Substitutions in a minibinder against a Peptidase A2 domain-containing protein

The target was a Peptidase A2 domain-containing protein with the sequence: MGHVWVKVRIGDPEMRKIIEVDALVDTGATLTVIPQDLARELGLTVTGKSTVMSAGGLLELERTRVWVELEGRGEVIPALISGIIDKVLIGVTTLEVLGLQVDPVTGKLREWTILLY

The starting minibinder had the sequence: QAGLGLANPEFAFLHRLFRELMDIAQSTPLSRRDRREAQRGLRMLRKARLAILDDGDLSAYRALKGSPGGIRAIERLIRRLRRKRARAAQ

Co-folded model of the target and the binder:
């Protein structure tokens, strides 16, 4: 499967600090996952913990809220913080909140038609 | 890399149901009534999933599980739309 890279703007929920990064769309990830160094840079607040299933088994990650803008659509969404990644992973629920999906033909983002009505 | 799925069985169920409804609704010609019913179902599932993702809050899931217009109605809609698609393919 080819990789889907997108430009995203990411910030704290109050949008006091916003940065633009390249992120990897990962439909195998439920939530968007933020590298730990980036979460610290943005001053994100830990709001809890969530358990995820990884290739190596169950993993407990800290949860936060983050502002994410993608294709001109922005929302504050829940996200996980991970110390073992170096790129933002855009999770499937973030795409759904934004009304977006990966187009299987082009490998690019497109709107979910049903959510527009 | 891949495979960071949330380990929460209530979320996993709602997530699968949301994907099933979304997929069948996008791949089946919908009457006006069916479109509204699908959109309502997707909104209810999205709200319940977000409450779990954000706060671990199962109250919306439990309300949908106990309501005739909730999960059971969504499951009936999915089955009906699948039958419509199967007939249209013949």
């Amino acid at each position: 499967m080819g990789h889907v890279w997108v430009k995203v703007r990411i910030g704290d929920p109050e949008m006091r600090k916003i940065i633009e990064v390249d992120a990897l769309v990962d439909t195998g990830a439920t939530l968007t996952v933020i590298p730990q160094d980036l979460a610290r840079e943005l001053g994100l607040t830990v709001t809890g913990k969530s358990t995820v299933m990884s290739a190596g088994g169950l993993l407990e990650l800290e949860r936060t809220r983050v502002w994410v803008e993608l294709e001109g659509r922005g929302e504050v969404i829940p996200a996980l913080i991970s110390g073992i990644i170096d790129k933002v992973l855009i999770g499937v629920t973030t795409l759904e909140v934004l009304g977006l999906q990966v187009d299987p033909v082009t490998g690019k983002l497109r709107e979910w038609t049903i959510l527009l009505y | 890399q891949a495979g960071l799925g949330l380990a929460n069985p209530e979320f996993a169920f709602l997530h699968r149901l949301f994907r099933e409804l979304m997929d069948i609704a996008q791949s089946t010609p919908l009457s006006r009534r069916d479109r509204r019913e699908a959109q309502r179902g997707l909104r209810m599932l999205r709200k319940a999933r977000l409450a779990i993702l954000d706060d671990g809050d199962l109250s919306a899931y439990r309300a949908l599980k106990g309501s005739p217009g909730g999960i059971r109605a969504i499951e009936r809609l999915i089955r009906r739309l699948r039958r419509k698609r199967a007939r249209a393919a013949q």

All structures and binding changes came from a model's assessment of each variant's predicted interface, not from measurement.

The first candidate, G5R, ranked higher than the starting design and became the parent sequence. This position in the binder's N-terminal loop kept its backbone hydrogen bond to target M53. Binder R35 gained a hydrogen bond to the backbone of target T113, while binder L4 lost one to target G28. The arginine side chain formed no steady contact, so replacing a flexible glycine may simply have steadied the loop.

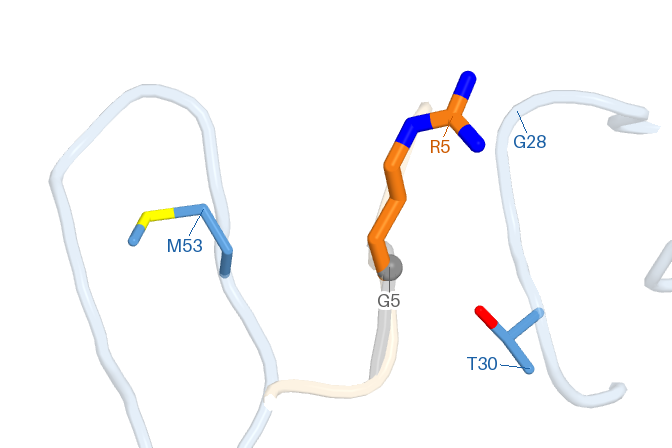
G5R near target G28, T30 and M53, with the old side chain gray, the new one orange and target residues blue. Only one of the repeated predictions is pictured each time, with dashes for its possible hydrogen bonds; the text follows the consensus of the predictions, so the two can differ.

Q39Y, in helix 2, was predicted to weaken binding. Tyrosine still lay against target I114 but lost the glutamine's hydrogen bond to the backbone of target L115, and binder R35 lost its bond to target T113. The ring probably could not reproduce the amide's bonding geometry.

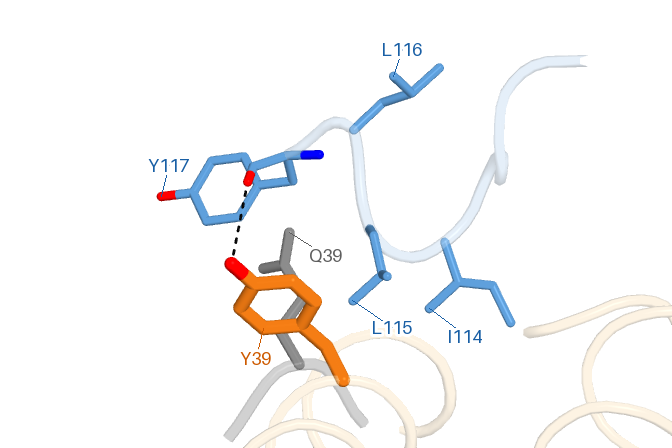
Q39Y with target I114, L115, L116 and Y117.

With F11E in helix 1, the design ranked far higher, and the substitution was carried forward. Phenylalanine had rested on target T30, which glutamate only grazed. Binder H15, however, now packed against target V92 and E96 and hydrogen-bonded to the latter. Removing the bulky ring may have let this histidine, a helical turn away, settle onto the target.

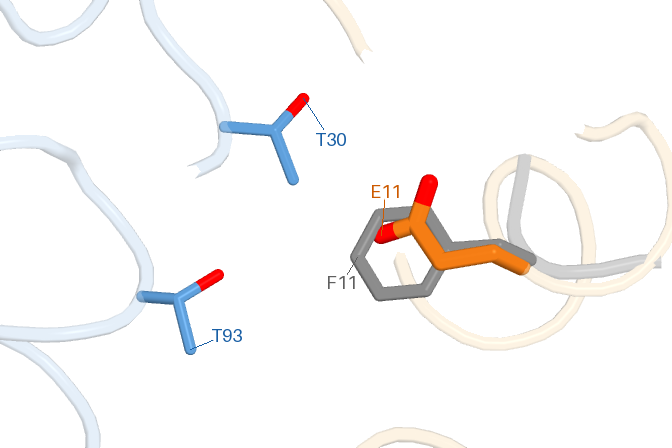
F11E with target T30 and T93.

The helix 2 substitution L50N ranked far lower than the parent sequence. Leucine had packed against target V97, whereas the asparagine could not be placed reliably. A polar amide was probably a poor match for this hydrophobic contact.

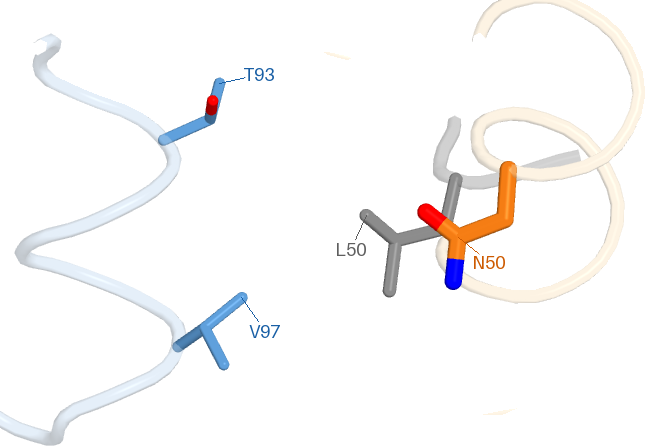
L50N with target T93 and V97.

R49K, one position earlier, weakened predicted binding. Lysine preserved the salt bridge to target E96 but not the hydrogen bond to target T93, and binder H15 stopped packing on E96. New contacts elsewhere did not compensate, suggesting that arginine's branched guanidinium group mattered because it engaged both target residues at once.

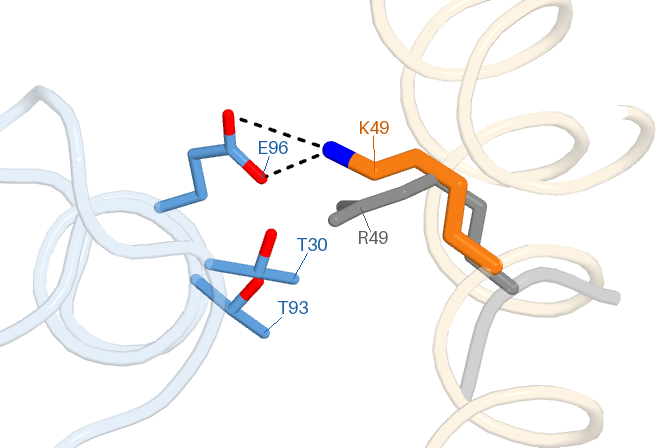
R49K with target T30, T93 and E96.

M22R, in helix 1, left the ranking essentially unchanged and was not kept. Like methionine, arginine lay against target W112, and it added a salt bridge to target E96. That carboxylate already paired with binder R19 and R49, so another partner may have had little to offer.

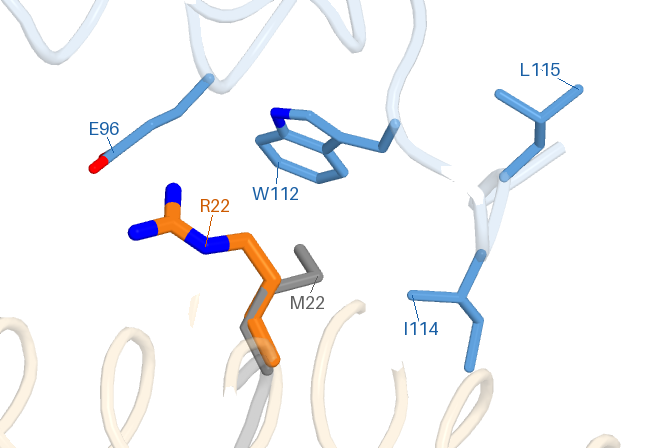
M22R with target E96, W112, I114 and L115.

A candidate combining R19N and M22W in helix 1 ranked lower. Asparagine gave up the arginine's salt bridge to target E96, while tryptophan maintained the contact with target W112. Packing was also lost between binder F18 and target E96, and between binder R46 and target V97. The missing charge pair was a plausible cause, but its effect could not be separated from that of the larger ring.

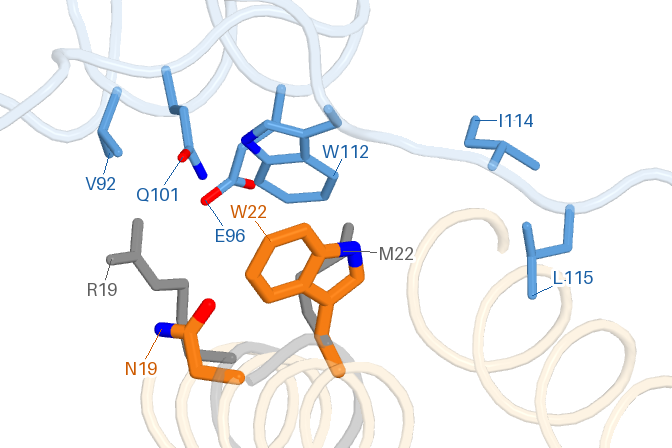
R19N and M22W with target V92, E96, W112 and nearby residues.

Predicted binding stayed about the same with G3Y, and the parent sequence was retained. Glycine had only skimmed the target from the N-terminal loop, whereas tyrosine packed against target M53 and S54. Binder Q1 also gained a hydrogen bond to the backbone of target V25. The contacts did not explain why these additions brought no benefit.

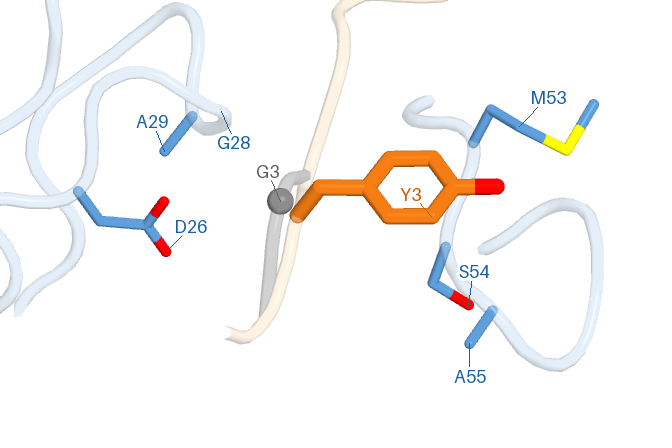
G3Y with target D26, G28, A29, M53, S54 and A55.

H15K was predicted to weaken binding greatly. Histidine had packed on target V92 and E96 and hydrogen-bonded to E96, and lysine exchanged all of this for a hydrogen bond to target T30. The compact imidazole ring apparently fitted this site in a way that a long, flexible amine could not, despite the nearby negative charge.

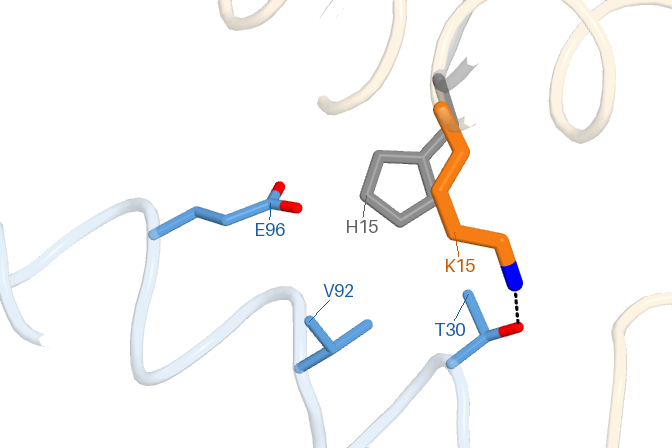
H15K with target T30, V92 and E96.

Together, L4M and D23Y ranked level with the parent sequence, and neither was adopted. In the loop, methionine kept the backbone bond to target T30, added one to target G28, and packed on target V33 and V52 in place of V52 and S54. Position 23, in helix 1, had no lasting target contact as either aspartate or tyrosine.

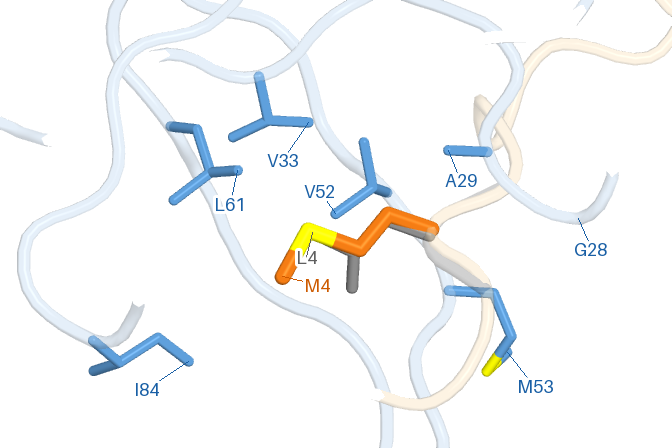
L4M with target G28, V33, V52 and nearby residues.

Pairing R5H with Q26I gave a candidate that ranked far lower. Histidine retained the backbone bond to target M53. In helix 1, isoleucine packed on target W112, where glutamine had made only glancing contacts, and binder H15 lost its packing on target V92. These modest changes did not clearly account for so large a drop, and neither substitution could be singled out.

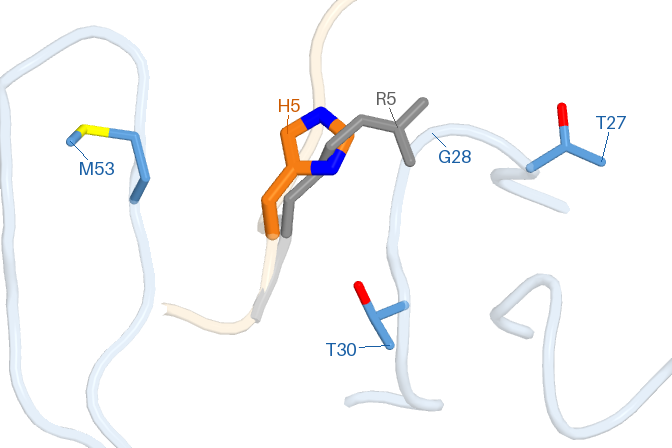
R5H with target T27, G28, T30 and M53.

The loop substitution L6V strengthened predicted binding and entered the parent sequence. Valine kept the backbone hydrogen bond and packing with target T30 and also reached target L31. In helix 2, binder L50 and D54 gained contact with target P78, and binder L53 with target T30. The shorter, β-branched side chain may have suited an extended loop while letting the helix sit closer.

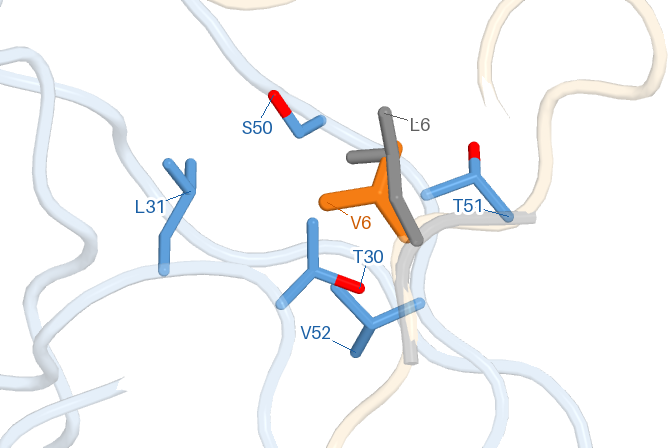
L6V with target T30, L31, S50, T51 and V52.

R46W, in helix 2, made no appreciable difference to the ranking and was set aside. Arginine had only brushed the target, whereas tryptophan packed on target T93, V97 and L116 and hydrogen-bonded to target Y117. Binder L50 lost its contact with V97, however, so the large ring may have traded one useful interaction for another.

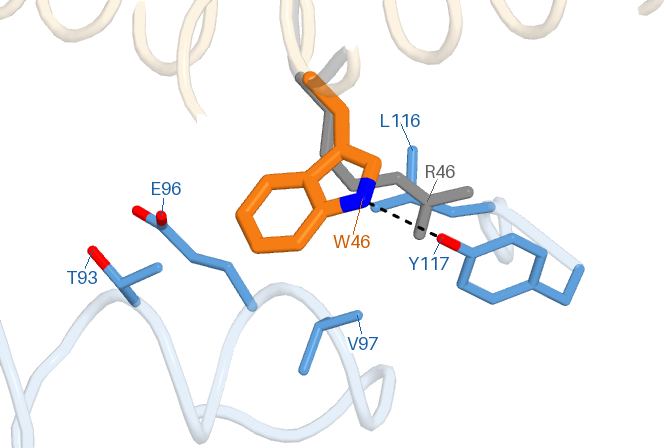
R46W with target T93, E96, V97, L116 and Y117.

The candidate carrying A2K and R46L ranked higher, and both substitutions were kept. In the loop, lysine lay against target L24 and D26, where alanine had made little contact, while leucine supplied hydrophobic packing on target V97. Binder Q1 also engaged target S82 and I84, and binder R43 bonded to the backbone of target L116. Either substitution, or both, could have produced the gain.

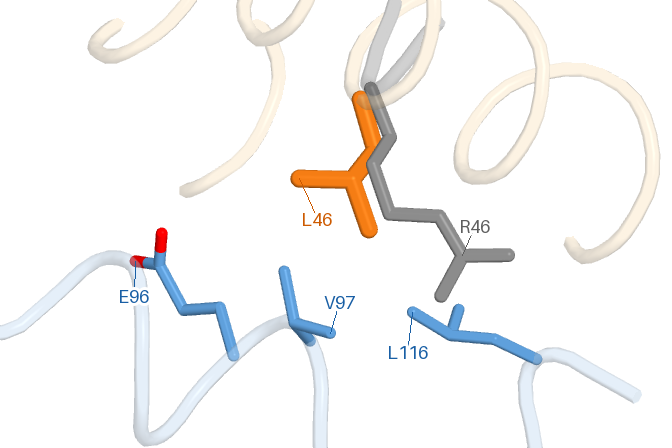
R46L with target E96, V97 and L116.

Q1E had little effect on predicted binding and was not carried forward. Glutamine had hydrogen-bonded to target S82 and packed on target I84, whereas glutamate bonded to target S54 and the backbone of target A55. The binder's N-terminus seemed able to use either site about equally well.

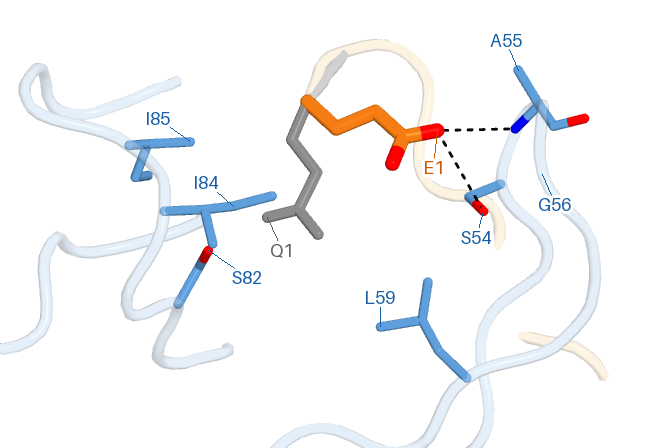
Q1E with target S54, A55, S82, I84 and nearby residues.

R5L ranked alongside the parent sequence, which therefore kept its arginine. Leucine made the same backbone hydrogen bond to target M53. This suggested that the earlier gain over glycine owed more to backbone conformation than to positive charge.

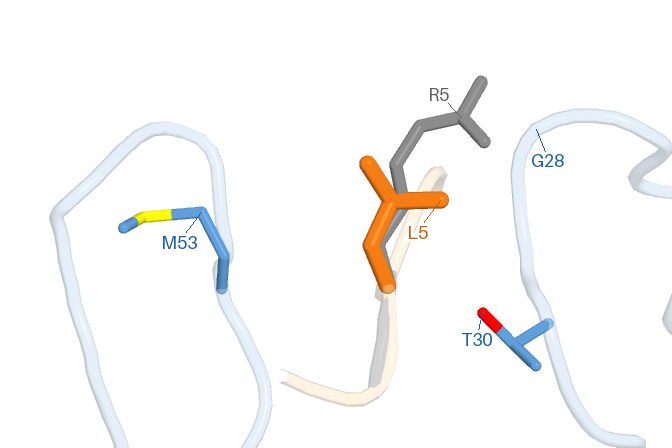
R5L with target G28, T30 and M53.

The best design carried A2K, G5R, L6V, F11E and R46L. It ranked far higher than the starting design, and its interface was predicted with confidence. Its sequence was: QKGLRVANPEEAFLHRLFRELMDIAQSTPLSRRDRREAQRGLRMLLKARLAILDDGDLSAYRALKGSPGGIRAIERLIRRLRRKRARAAQ

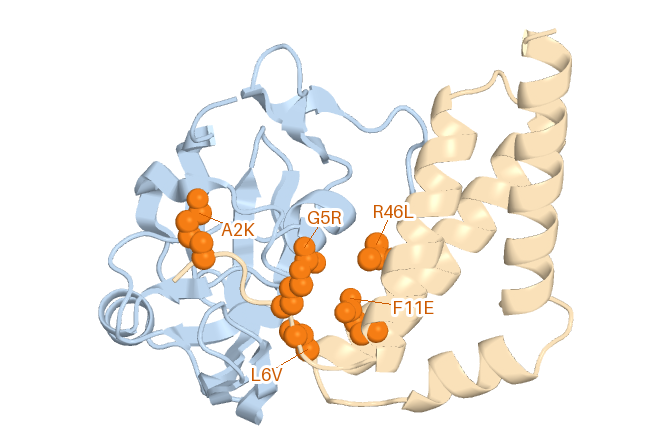
The final complex, with the target pale blue, the binder pale orange and side chains that differ from the start shown as orange spheres.

Overall, the predictions favored a binder whose loop residues 4 to 7 hydrogen-bonded through their backbone to target T30, T51 and M53. Within that loop, they preferred arginine or leucine to glycine at position 5, and valine to leucine at 6. On helix 1, they favored glutamate over phenylalanine at 11, histidine at 15 against target V92 and E96, and a long side chain such as methionine or arginine at 22 against target W112. On helix 2, they favored glutamine at 39 to bond with the backbone of target L115, arginine at 49 to bridge target T93 and E96, and hydrophobic leucine at 50 against target P78 and V97. Lysine at 2 and leucine at 46 were supported only as a pair.

The predictions most strongly disfavored H15K, L50N and the R5H and Q26I combination, followed by Q39Y, R49K and the R19N and M22W combination. Large aromatic residues at binder positions 3 and 46 added contacts without improving predicted binding.